# Minibinder design against a Bacteroidota VRR-NUC domain-containing protein

Target sequence: MKKPWTKVPESDIETYLVEAVKDIGGECIKGNAHNSRGMPDRIAILPKGLVVFIEVKRPGLKPRPNQRVRIKRFRKMGHTAVYVNTYGMIDALIRWMQRQMADRRVVGTEQVCNRMTCNERITIPWKEHVEKLYT

Starting binder: NIKKKILQILEMIMEDFESDDDPEQVEIIRDEISDFLKDLASLLPDDEKELKEIVEELREAVSKGEDKDVIVRIMKRLVEAFKKLLQ

Structure prediction before any mutation:
Amino acid sequence: MKKPWTKVPESDIETYLVEAVKDIGGECIKGNAHNSRGMPDRIAILPKGLVVFIEVKRPGLKPRPNQRVRIKRFRKMGHTAVYVNTYGMIDALIRWMQRQMADRRVVGTEQVCNRMTCNERITIPWKEHVEKLYT
Amino acid sequence: NIKKKILQILEMIMEDFESDDDPEQVEIIRDEISDFLKDLASLLPDDEKELKEIVEELREAVSKGEDKDVIVRIMKRLVEAFKKLLQ
């Protein structure tokens, strides 16, 4: 096992990430480790509704198994979850974020919700499903 | 020395790239590889023809979106060429 090629502590990587996210108009807030095992260290909140969960490691290290499980679970829910362990990887992540924000609608995002349809699904969800399962 | 540090960085990036299956993570590492190779190409002296050829082959493979196993194979050739340089 080779030692990390630098003596960079995890805190230096984290600080670089926080400033890089800020530089592109985002906020990089701490995840709440007290309430959830394996929660990523940081949550990047970015313009255009982009949210990225980020696990921070020092160079040469990767997320532990429980952290990888959480990353994969968030991805299955449709969220972006990654790890970073070098300044170069952070630079790449920032470029990725900028591309995602540029691809989103410039004029704005419209979300059309038919309140009648939404309310009908909410008010009759489990009883209707139970009937279908037993018929 | 700087050549040894370059080799260590290359090996670290290659290990991360080879071992990760998540598409978004792989995309980010691929972009990191591209940046690293650009910097490396600018640092290599003109008389390092073998290294420059492998670096350009790898840059082309990354740019074309070649499969991970193709890129890792070329990265391994680059690692071996760097090891010979350090002898």
């Amino acid at each position: 096992m080779k030692k990390p090629w630098t003596k960079v502590p995890e805190s230096d990587i984290e600080t670089y990430l926080v400033e890089a996210v800020k530089d592109i108009g985002g906020e990089c807030i701490k995840g709440n480790a007290h309430n959830s095992r394996g929660m990523p260290d940081r949550i990047a909140i970015l313009p255009k509704g982009l949210v990225v969960f980020i696990e921070v490691k020092r160079p040469g290290l990767k997320p532990r198994p429980n952290q990888r499980v959480r990353i994969k679970r968030f991805r299955k829910m449709g969220h972006t979850a990654v790890y970073v362990n070098t300044y170069g990887m952070i630079d790449a992540l920032i470029r990725w974020m900028q591309r995602q924000m540029a691809d989103r609608r410039v004029v704005g995002t419209e979300q059309v919700c038919n309140r009648m349809t939404c309310n009908e699904r909410i008010t009759i969800p489990w009883k209707e499903h139970v009937e279908k399962l037993y018929t | 020395n700087i050549k040894k540090k370059i080799l260590q960085i290359l090996e670290m990036i290659m290990e991360d790239f080879e071992s990760d299956d998540d598409p978004e993570q792989v995309e980010i590492i691929r972009d990191e590889i591209s940046d690293f190779l650009k910097d490396l190409a600018s640092l290599l002296p003109d008389d390092e023809k073998e290294l420059k050829e492998i670096v350009e082959e790898l840059r082309e493979a990354v740019s074309k979106g070649e499969d991970k196993d193709v890129i890792v194979r070329i990265m391994k050739r680059l690692v071996e060429a760097f090891k010979k340089l350090l002898q």

Binding was never measured, and all structures and outcomes here were computed by structure prediction.

## Q25R

Q25R made a much poorer predicted binder than the starting design. Q25, in the binder's second helix, had rested against target V82 and Y83 and hydrogen-bonded to the Y83 backbone. The candidate could not be placed reliably, but arginine may be too long for that bond and repelled by target R75.

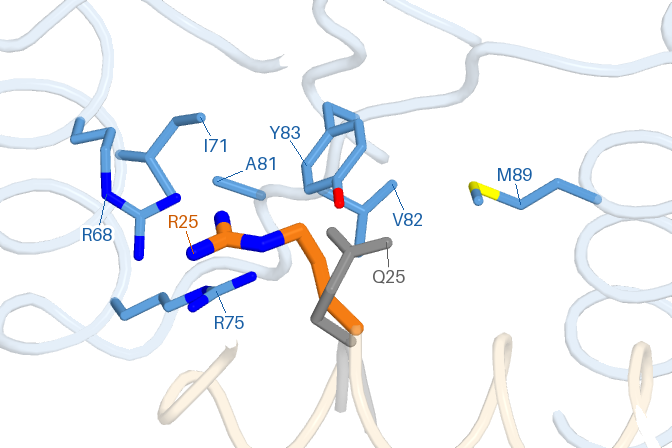
Q25R overlaid on the earlier pose near target R75, V82 and Y83, with the old side chain gray, the new one orange and target residues blue. These views use one predicted model apiece and draw its polar contacts as dashes; the discussion ignores those that don't recur across predictions.

## E32D

With E32D, the design was a far poorer predicted binder and had no dependable pose. E32, in helix 2, had hydrogen-bonded to target T86 and lain against G88 and M89. Aspartate keeps the charge but is one carbon shorter, so reach probably mattered.

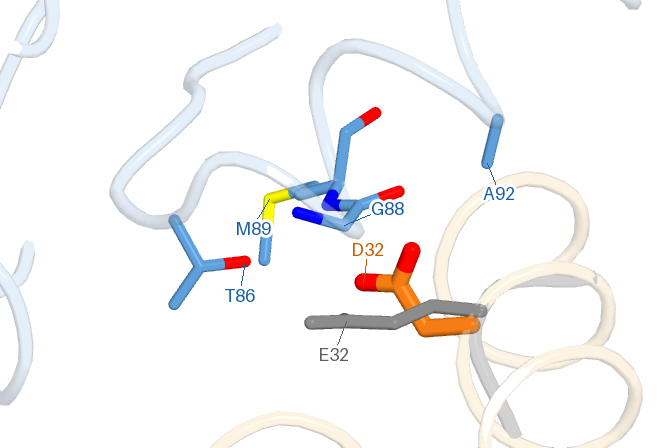
E32D overlaid on the earlier pose, beside target T86, G88 and M89.

## D22Y+E24Q

D22Y+E24Q also gave a much poorer predicted binder. Binder loop residue D22 had formed a salt bridge with target R75, and E24 in helix 2 had hydrogen-bonded to target T80. Both charges were removed, and with no reliable pose, neither change could be singled out.

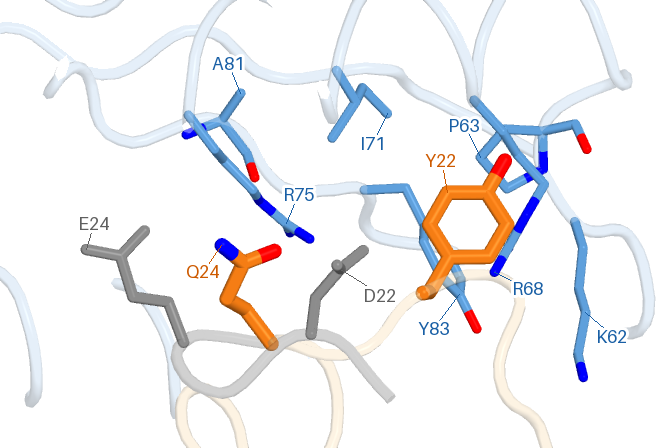
D22Y+E24Q overlaid on the earlier pose, near target R68, I71 and R75.

## I28M

The I28M candidate was a far poorer predicted binder. I28, in helix 2, had sat on a hydrophobic patch formed by target V82, A92 and L93. Methionine's placement was uncertain, but its long, flexible chain may fit there less snugly than branched isoleucine.

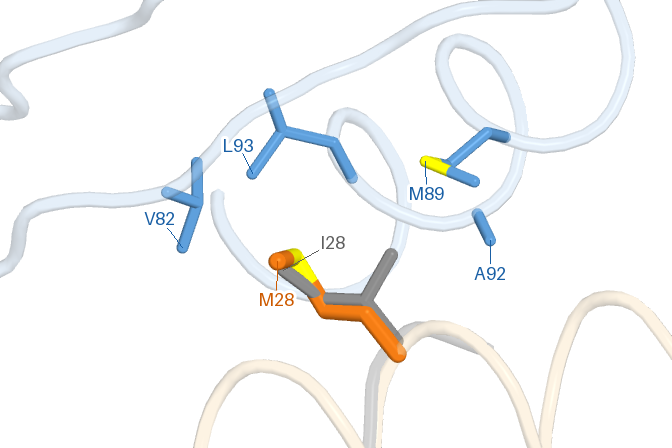
I28M overlaid on the earlier pose, among target V82, A92 and L93.

## Q25L

Q25L produced a much poorer predicted binder, again without a trustworthy pose. Leucine cannot make glutamine's hydrogen bond to the backbone of target Y83, which suggests that nonpolar contact alone was not enough.

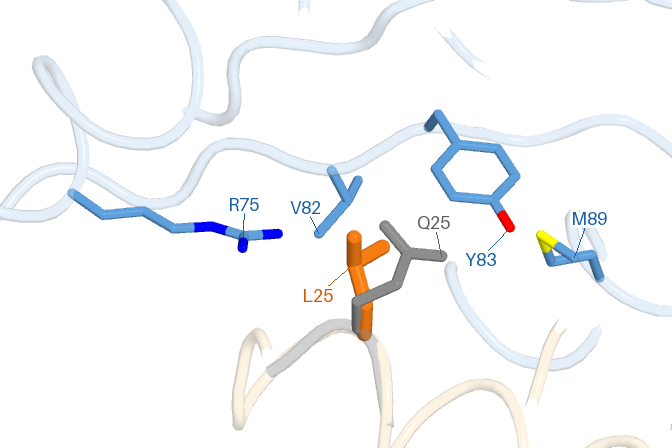
Q25L overlaid on the earlier pose, beside target R75, V82 and Y83.

## E15W

A far poorer predicted binder resulted from E15W. E15, in helix 1, had only grazed target K62, and the candidate had no reliable pose. Losing so slight a contact explains little, though a bulky, uncharged ring may be ill suited beside that lysine.

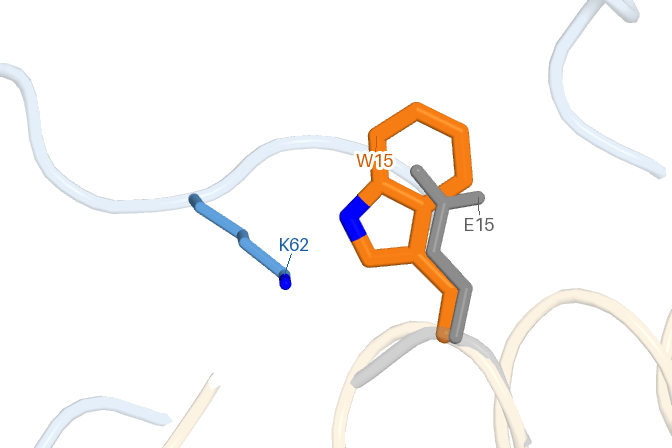
E15W overlaid on the earlier pose, next to target K62.

## D35F

D35F made a better predicted binder and became the current lead. In helix 2, the salt bridge from D35 to target R95 gave way to phenylalanine lying against the same residue. An aromatic ring can cover arginine's long side chain, which may have been worth more than the charge pair.

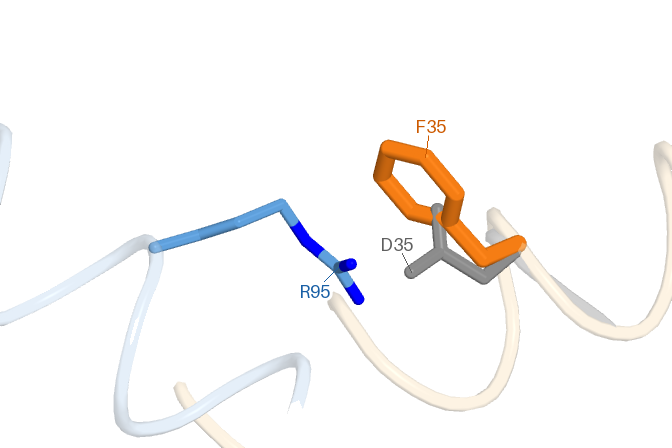
D35F beside target R95, with the old binder overlaid on the new pose.

## M12W+Q25E

Against the current lead, M12W+Q25E was a much poorer predicted binder. M12, in helix 1, had nestled against target W5, P59, G60 and T86. Tryptophan might crowd that site, while glutamate at binder position 25 lacks glutamine's hydrogen-bond donor. No reliable pose emerged, and either change could have been responsible.

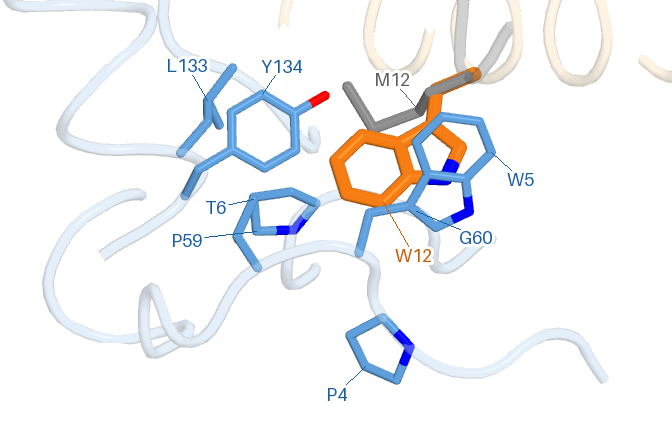
M12W overlaid on the earlier pose, near target W5, P59 and G60.

## I28Y

I28Y gave a far poorer predicted binder. Tyrosine kept target V82 and L93 but traded A92 for W96, and binder D31 lost its salt bridge to target R95. New links from binder D20 to target Y83 and binder E24 to target R75 did not compensate. As with methionine, the patch seemed to prefer isoleucine's compact shape.

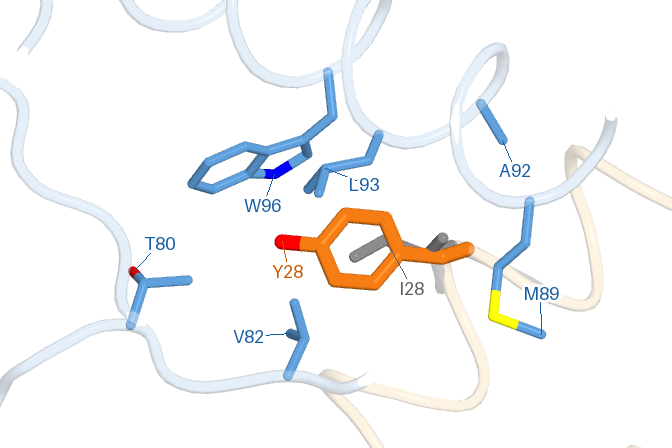
I28Y among target V82, A92, L93 and W96.

## E15D+D31I

E15D+D31I was a better predicted binder and took over as the current lead. Binder E15 had only brushed target K2 in the previous lead, whereas D15 formed a salt bridge with target K62. In helix 2, D31 had touched target A92 and paired with R95; isoleucine gave up the pairing but lay against A92, R95, W96 and R99.

Binder F35 also gained target D91 and A92, and binder D16 gained M89, while binder S19 lost its hydrogen bond to K62. Both the new salt bridge and the wider nonpolar contact may have helped, as neither change was tried alone.

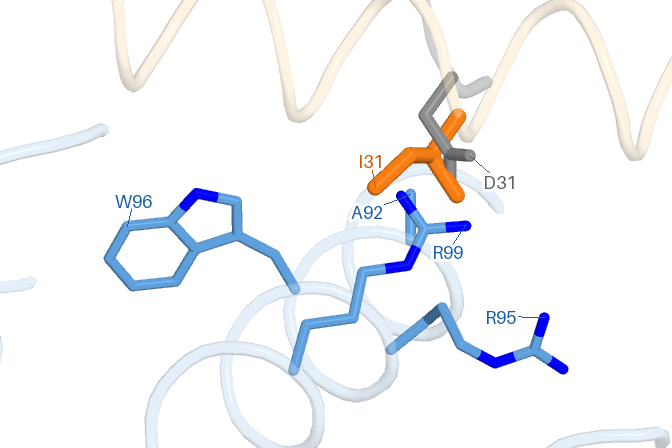
D31I against target A92, R95, W96 and R99.

## Q25V+L43E

The Q25V+L43E candidate was a much poorer predicted binder. Valine kept only target V82, losing glutamine's hydrogen bonds to R75 and the Y83 backbone. Further along helix 2, L43 had touched target W126 and K127, but glutamate made no lasting contact. Binder I28 also lost target V82. The result fit the earlier changes to Q25, although L43E may have contributed.

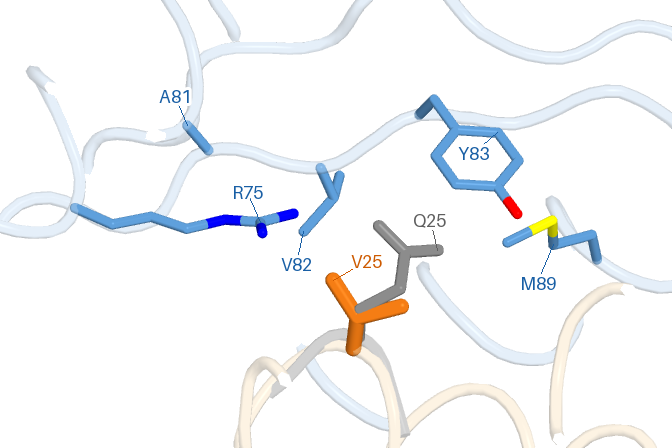
Q25V near target R75, V82 and Y83.

## S19G+L40Y

S19G+L40Y was neither a better nor a poorer predicted binder, and was not kept. Binder S19 (helix 1) and L40 (helix 2) had only skimmed the target; glycine still grazed target K62, and tyrosine made no stable contact. Binder D15 gained a backbone hydrogen bond with K62 as D16 lost its salt bridge there, perhaps an even trade.

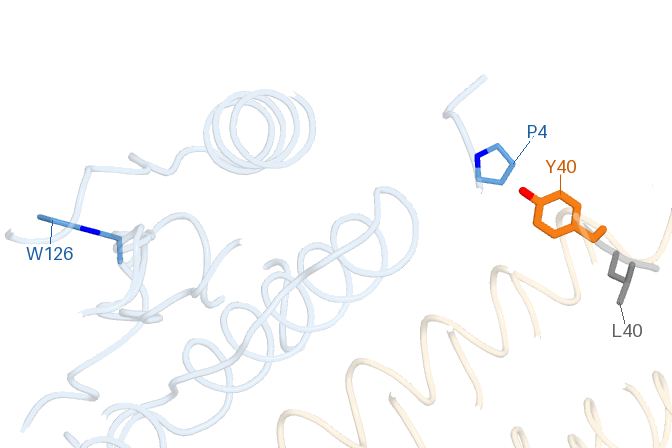
L40Y near target P4 and W126.

## D16W

D16W left the design a far poorer predicted binder. D16, in helix 1, had paired with target K62, hydrogen-bonded to Y83 and N85, and touched M89. Tryptophan held none of these contacts. The pose shifted, and binder M12 lost target W5 while binder D15 lost K62, suggesting that D16 had anchored the helix.

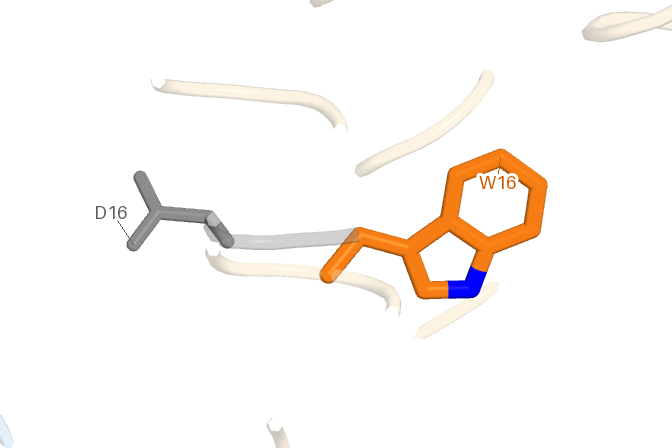
D16W with the old binder overlaid on the new pose, and no target residue close enough to draw.

## E24T

E24T yielded a better predicted binder, which became the current lead. Threonine gave up glutamate's hydrogen bond to target T80 but stayed against T80 and W96 and added V82. Its short, branched side chain probably suited the edge of the hydrophobic patch. Binder S19 also settled against target K62, and binder L43 against V130.

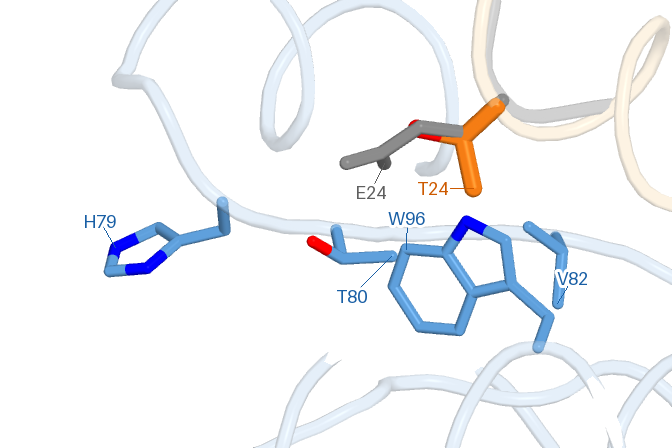
E24T beside target T80, V82 and W96.

## D16N

With D16N, the candidate was a poorer predicted binder. Asparagine kept the hydrogen bonds to target Y83 and N85 but lost the K62 salt bridge. Elsewhere, binder I29 gained target M89 and binder L43 lost V130. The drop was milder than with tryptophan, suggesting that both the charge and the hydrogen bonds counted.

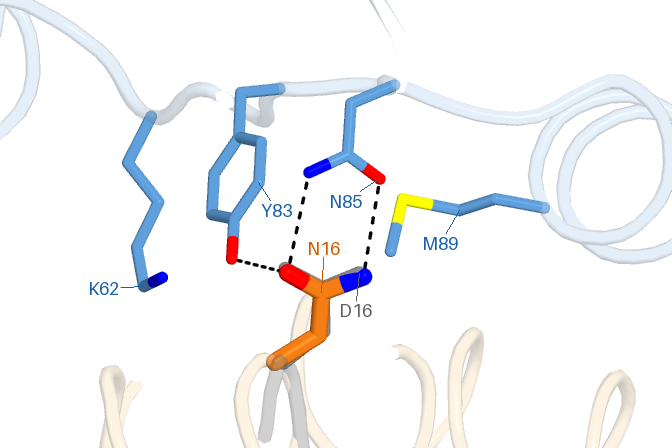
D16N among target K62, Y83, N85 and M89.

## M12D

M12D was about as good a predicted binder as the current lead and was not carried forward. Methionine had rested on target W5, P59 and G60, while aspartate only brushed W5 and G60. That packing was apparently dispensable in this design.

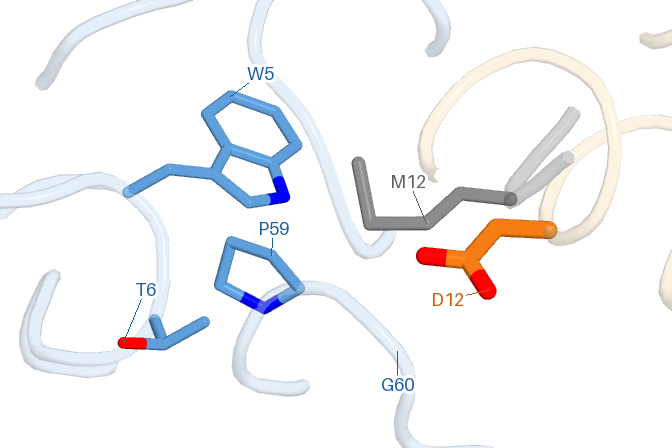
M12D near target W5, P59 and G60.

## K83E

K83E gave an essentially unchanged predicted binder and was not kept. Binder position 83, in helix 4, made no persistent target contact with either charge, which probably explains the lack of effect.

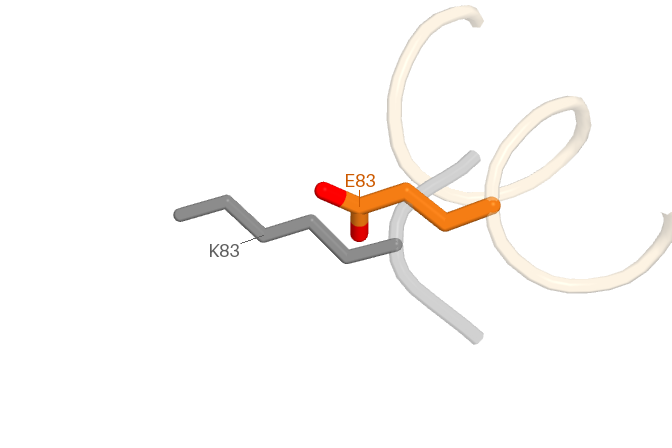
K83E, with no target residue close enough to draw.

## Final design

The best design carried E15D+E24T+D31I+D35F. It was a much better predicted binder than the starting design, with a confidently modelled interface.

Final binder: NIKKKILQILEMIMDDFESDDDPTQVEIIRIEISFFLKDLASLLPDDEKELKEIVEELREAVSKGEDKDVIVRIMKRLVEAFKKLLQ

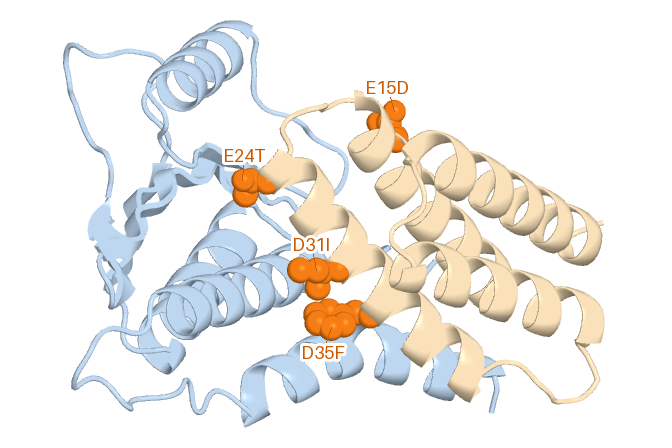
The final complex, with the target pale blue, the binder pale orange and side chains that differ from the start as orange spheres.

## What the target wants

The predictions favored a precise polar network around a hydrophobic center. On the binder, the network called for aspartate at 16 for target K62, Y83 and N85, glutamine at 25 for the Y83 backbone, and glutamate at 32 to reach T86. Acids at binder positions 15 and 22, facing target K62 and R75, were also favored, though their support came from paired changes.

At the center, the predictions favored isoleucine at binder position 28 on target V82, A92 and L93, with threonine at 24 alongside. Near target R95, phenylalanine at 35 was preferred to aspartate, as was isoleucine at 31 when introduced with E15D.

Changes to avoid were tryptophan at binder positions 15 or 16, loss of the charge at 16, longer or larger side chains at 28, shortening E32 and replacing Q25. The tested changes M12D, S19G+L40Y and K83E made little predicted difference.